# Mutating a nanobody against phage T3 gene 5.5 protein

The surface this nanobody covers on the gene 5.5 protein of Enterobacteria phage T3 is mostly helical, with a few loop residues. It mixes exposed hydrophobic side chains with many acidic ones and a scattering of basic ones.

The target sequence: MAITKKFKVSFDVTLKLDSETEELMREKILDLAHRAGAGEEITPMDRELLVQALTRGPDGAAAFAVRQGIRNAVKEMFEETSDKSLLKLSPATVREVF

The starting nanobody: EVQLVESGGGLVQPGGSLRLSCAASGRISSSNAMAWYRQAPGKGRELVAGITGGGSTYYADSVKGRFTISRDNAKNTLYLQMNSLRPEDTAVYYCAAIKGNVENPSLLPFLDPGYWGQGTLVTVSS

Co-folded model of the target and the binder:
């Protein structure tokens, strides 16, 4: 009989975002706000980033971007190193800790 | 002054291939991350693929496995090899360069590039 087991993995990540990267994120948010205000279409992910900026300020938008970046990095690492015929990864849950 | 000049767009049948090139000049160096974006009619401009100064890559899920980003630092040129093209890939493709030194490719969707090319049209149609 085949064996199937499910596991949960948790670990803490400390990410330091340098000021240059923070500035690029602010510039992205400003560009999105300008385009959306002018009636241009933006992608759903860009819309969510803008919503985070508007509801939680620039620090909240940065936190959102970092959480998404971590989810992307974990997904890519797993896809590069795992045999997908044997292992299945659900999307990572990333929560800010205070 | 920064210039990004795309070439290689055109009309191709579904299942076909194209290779886009982007010649970078000015203050764009091998340490700048670079990327390809695309914009289809009526859609937002979306990141397709990116490459950091260190050579790490990012791909949107919609193109993963079909598109390959690469760069030739000696020529200061960015490439996008597009295989197995679909009608949904029809868009204007833009070369972009990120102003700062960014080494985490998974953050690229959330950063303003700052420098944009004029775009090259790719049409995938029978």
């Amino acid at each position: 009989m085949a064996i199937t087991k499910k596991f949960k993995v948790s670990f803490d990540v400390t990410l330091k975002l340098d000021s240059e990267t923070e500035e690029l994120m602010r510039e992205k948010i400003l560009d999105l706000a300008h385009r959306a205000g002018a009636g241009e279409e933006i992608t759903p992910m860009d819309r969510e980033l803008l919503v985070q900026a508007l509801t939680r300020g620039p620090d909240g938008a940065a936190a959102f971007a970092v959480r998404q970046g971590i989810r992307n990095a974990v997904k890519e690492m797993f896809e590069e190193t795992s045999d997908k015929s044997l292992l299945k990864l659900s999307p990572a849950t990333v929560r800010e800790v205070f | 002054e920064v210039q990004l000049v795309e070439s290689g767009g055109g009309l191709v049948q579904p299942g076909g291939s194209l290779r886009l090139s982007c010649a970078a000049s000015g203050r764009i160096s091998s340490s700048n991350a670079m990327a390809w974006y695309r914009q289809a009619p009526g859609k937002g401009r979306e990141l397709v693929a990116g490459i950091t100064g260190g050579g790490s890559t990012y791909y949107a899920d919609s193109v993963k496995g079909r598109f390959t980003i690469s760069r030739d630092n000696a020529k200061n040129t960015l490439y996008l090899q597009m295989n197995s093209l679909r009608p949904e890939d029809t868009a204007v493709y833009y070369c972009a360069a990120i102003k700062g030194n960014v080494e985490n490719p998974s953050l690229l969707p959330f950063l303003d590039p700052g420098y944009w090319g004029q775009g090259t049209l790719v049409t995938v149609s029978s």

Every structure and binding outcome here comes from computation, and none is measured. Residues are numbered sequentially along each chain, not by an antibody scheme. Each step mutates the running best, initially the starting nanobody, in its third binding loop, CDR3.

1. What does F to Q at position 110 do? Computed binding goes down sharply, and the start remains the running best. The binder's F110 rests against target M45, L49, A65 and Q68, whereas the mutant cannot be placed reliably on the target. A polar amide is probably a poor substitute for an aromatic ring on this largely hydrophobic patch.

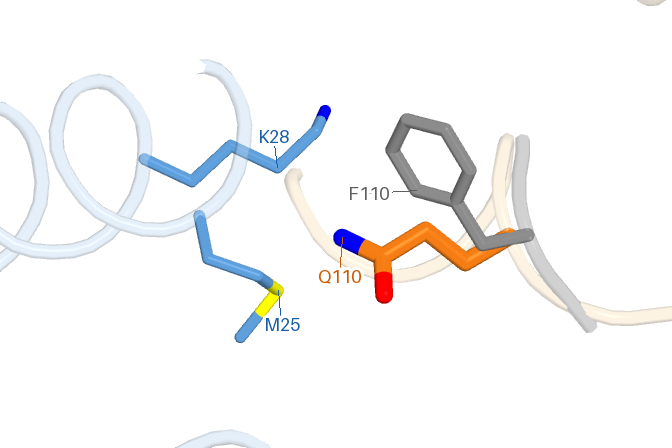
F to Q at position 110, with the old binder laid onto the new pose, the old side chain gray, the new one orange, and target M25 and K28 blue. In every panel, a dashed line is a polar contact in that particular model; the description keeps to bonds found in a majority of the models.

2. How does S to F at position 106 fare? Computed binding goes up, making this the running best. Serine hydrogen bonds to the backbone of target G69; phenylalanine gives up that bond but lies across G69, N72, A73 and E76. Covering more of the helix probably outweighs the loss. The binder's N101 also gains a backbone hydrogen bond to target E20.

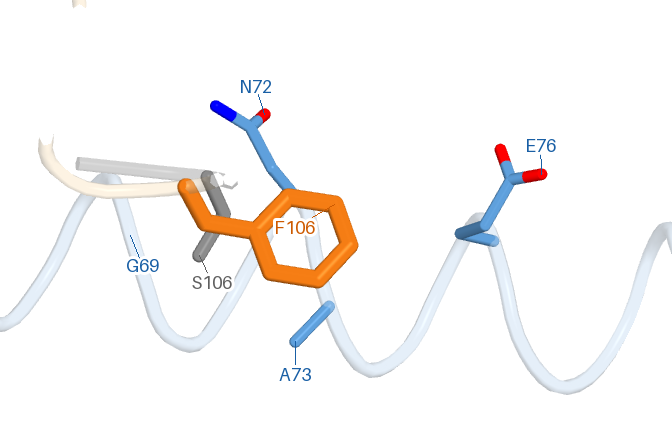
S to F at position 106, with target G69, N72, A73 and E76.

3. What about F to W at position 106? Computed binding is about the same, so F106 stays. Tryptophan keeps target G69 and A73 but loses N72 and E76, so the larger ring seems to add no useful coverage here.

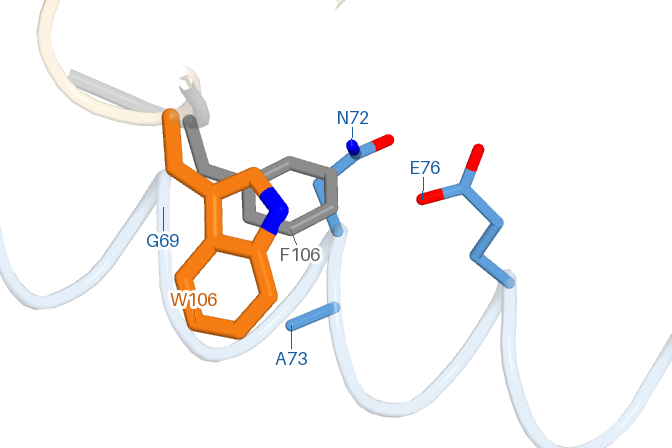
F to W at position 106, with target G69, N72, A73 and E76.

4. What follows from N to H at position 101? Computed binding goes down, and the mutation is dropped. The backbone hydrogen bond to target E20 disappears, and histidine only grazes D18, E20 and T21. That loss may contribute, though contacts also shift elsewhere along the loop.

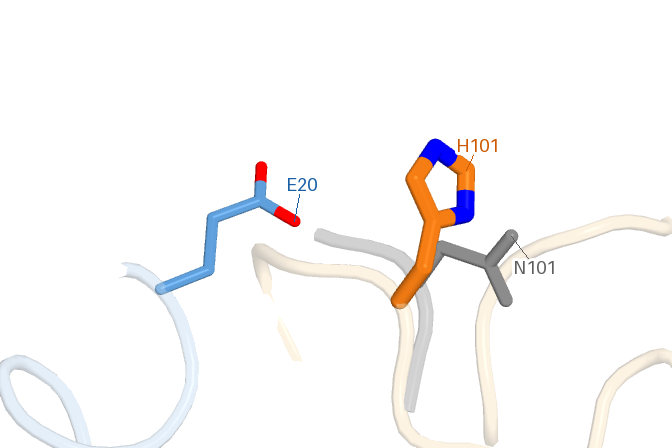
N to H at position 101, with target E20.

5. How do N to L at position 104 and F to W at position 106 work together? Computed binding goes up, and both join the running best. W106 keeps target G69 and A73 while trading N72 and E76 for the hydrophobic L15 and I70. Tryptophan alone changes little in step 3, suggesting that the binder's L104 matters, by itself or in combination. Its own contacts do not explain how, since position 104 only brushes target L15 before and after.

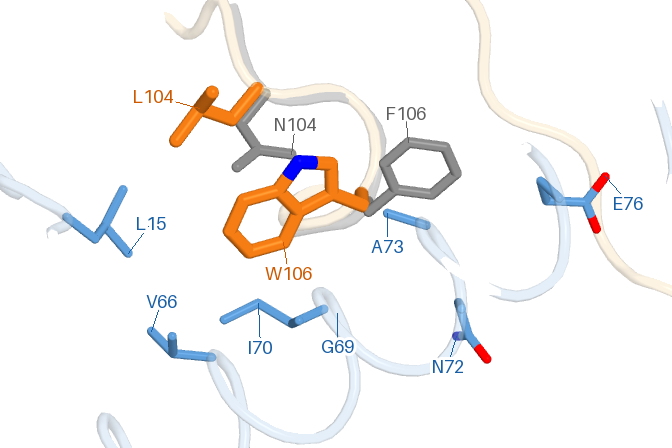
N to L at position 104 and F to W at position 106, with target L15, G69, I70, A73 and neighbors.

6. What comes of V to I at position 102 with W to L at position 106? Computed binding holds about level, and neither is kept. The binder's I102 settles against target L24, which valine hardly reaches, while L106 retains target G69 and A73 but loses L15 and I70. The gain and loss may cancel.

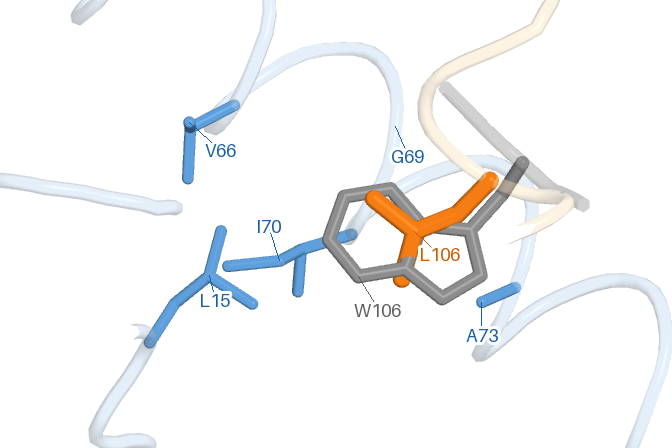
W to L at position 106, with target L15, V66, G69, I70 and A73.

7. What happens with F to W at position 110? There is little change in computed binding, so F110 remains. Tryptophan occupies the same patch and adds target F64. Either aromatic ring appears to serve, with no reward for extra size.

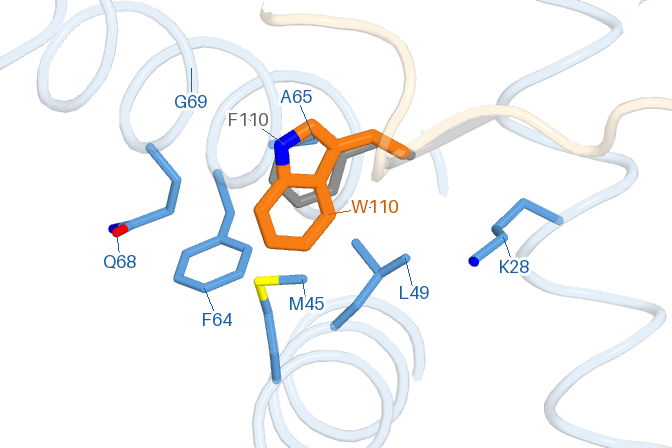
F to W at position 110, with target M45, L49, F64, A65, Q68 and neighbors.

8. How does P to E at position 109 turn out? Computed binding goes down, so proline stays. Both residues only skim target K28 and D46, with glutamate also near M45. Possible causes are an acid placed near target D46 and the loss of proline's rigidity, but such faint contacts do not settle the matter.

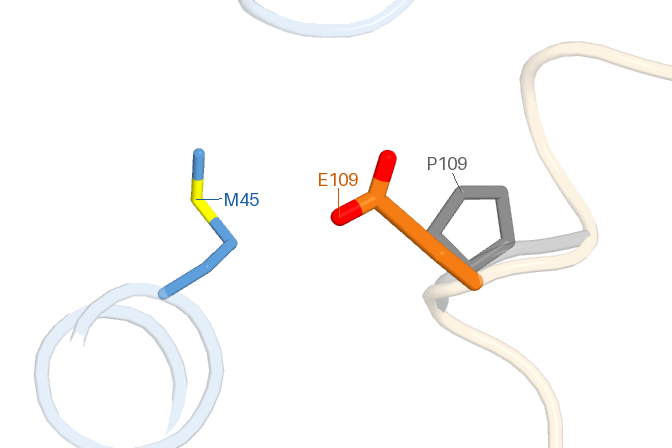
P to E at position 109, with target M45.

9. What do K to R at position 99 and G to K at position 100 bring? Computed binding goes up slightly, and the pair enters the running best. The old residues scarcely meet the target. Now R99 forms salt bridges with target E20, E23 and E27 and leans on L24. K100 pairs with target D18, hydrogen bonds to T21, and lies against E20 and L24. Positive charge plausibly suits this acidic stretch, though this step cannot separate the two mutations.

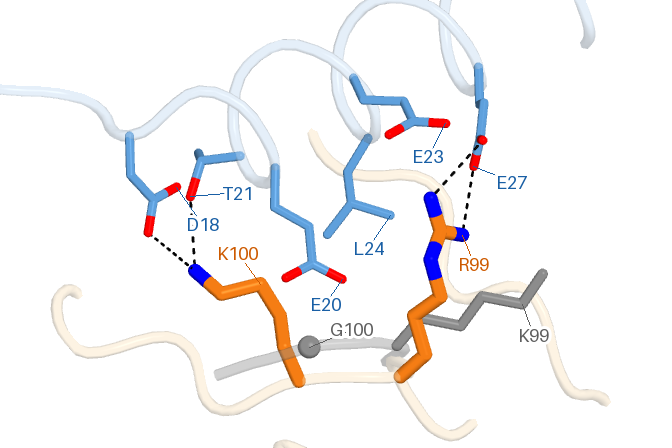
K to R at position 99 and G to K at position 100, with target D18, E20, T21, E23, L24 and E27.

10. What about R to Y at position 99 with F to S at position 110? Computed binding goes down steeply, leaving the running best unchanged. The mutations remove both the charge behind R99's salt bridges and the ring of F110, and no dependable bound arrangement emerges. Step 1 suggests that losing the ring could suffice, but the tyrosine's share is unknown.

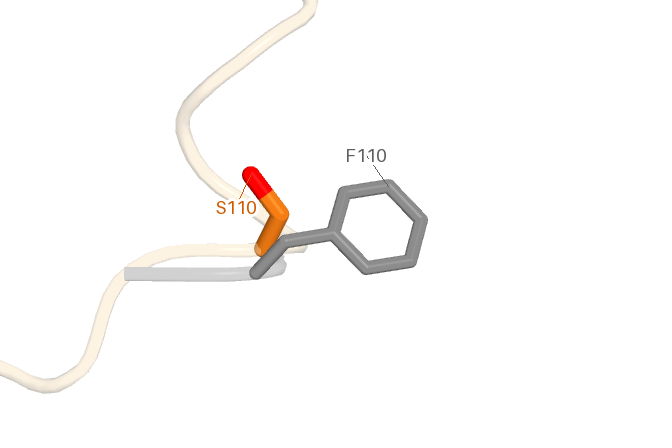
F to S at position 110, with the old binder laid onto the new pose and no target residue near enough to draw.

11. What is the effect of D to Q at position 112? Computed binding goes up, and Q112 is carried forward. Aspartate holds a negative charge near target E27 and D31. Glutamine keeps the backbone hydrogen bond with target L24 and the contacts with E27 and K28, and now touches and hydrogen bonds to D31. Relief of charge repulsion is a likely reason.

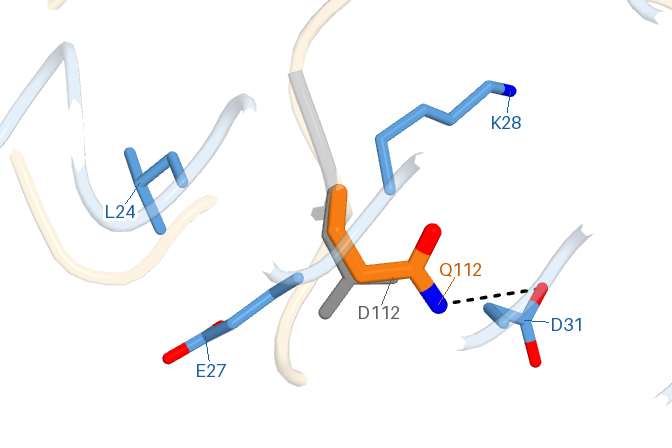
D to Q at position 112, with target L24, E27, K28 and D31.

12. How does W to H at position 106 compare? Computed binding hardly moves, and W106 stays. Histidine keeps target G69 and A73, swaps I70 for N72, and hydrogen bonds to E76. The polar contact may offset the lost hydrophobic one.

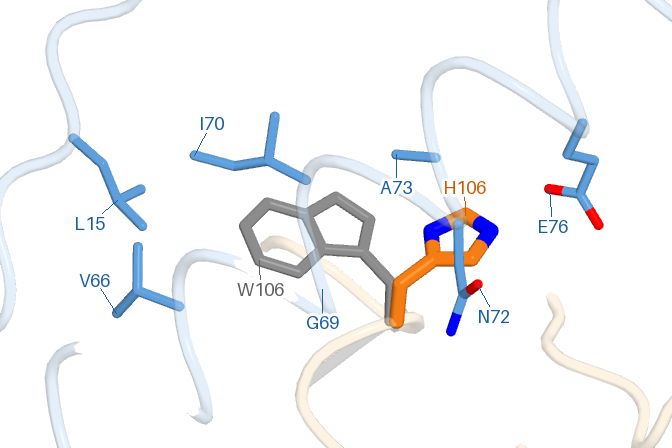
W to H at position 106, with target G69, I70, N72, A73, E76 and neighbors.

13. What does Q to H at position 112 change? Computed binding is much the same, so Q112 remains. Histidine keeps the contacts with target L24, E27, K28 and D31, apart from the hydrogen bond to D31. This suggests that removing the negative charge matters more in step 11 than adding that bond.

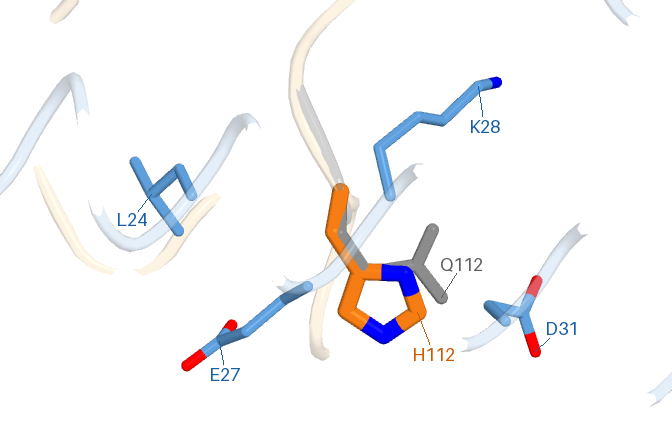
Q to H at position 112, with target L24, E27, K28 and D31.

14. Where does K to L at position 100 lead? Computed binding stays roughly steady, and K100 is retained. Leucine still lies against target E20 and L24, without the salt bridge to D18 or the hydrogen bond to T21. Those polar contacts therefore look dispensable.

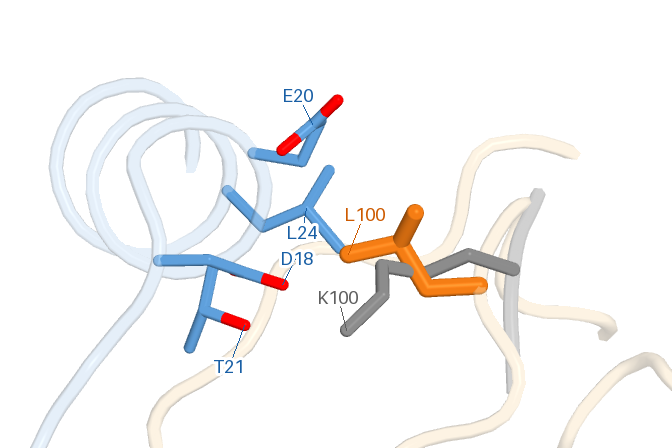
K to L at position 100, with target D18, E20, T21 and L24.

The overall best design carries R99, K100, L104, W106 and Q112. Its computed binding is far above that of the start, and its predicted interface is moderately confident.

Its sequence: EVQLVESGGGLVQPGGSLRLSCAASGRISSSNAMAWYRQAPGKGRELVAGITGGGSTYYADSVKGRFTISRDNAKNTLYLQMNSLRPEDTAVYYCAAIRKNVELPWLLPFLQPGYWGQGTLVTVSS

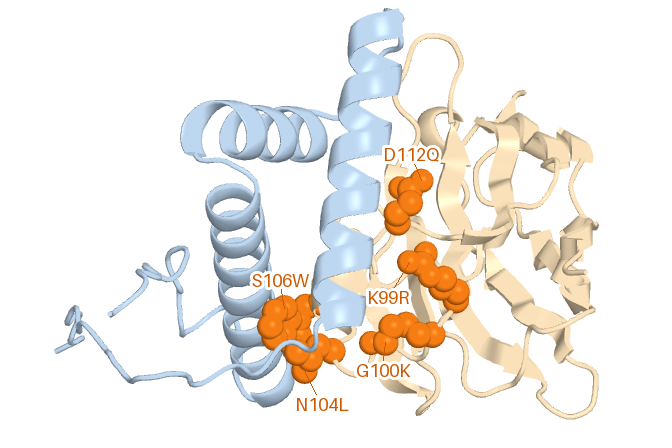
The final complex, with the target pale blue, the binder pale orange, and side chains that differ from the start as orange spheres.

What does this target want from a binder? The predictions favor an aromatic ring at binder position 110, against target M45, L49, A65 and Q68. They also favor a bulky side chain at position 106 over target G69 and A73, where several kinds serve, with leucine alongside at binder position 104. The binder's L111 rests on target L24 and M25, though no step tests it.

Along the acidic stretch, the predictions favor a neutral polar residue at binder position 112 and, more mildly, arginine at 99 together with a side chain at 100 that reaches target E20 and L24. They argue against polar replacements for the ring at binder position 110, acids at 109 or 112, and histidine at 101.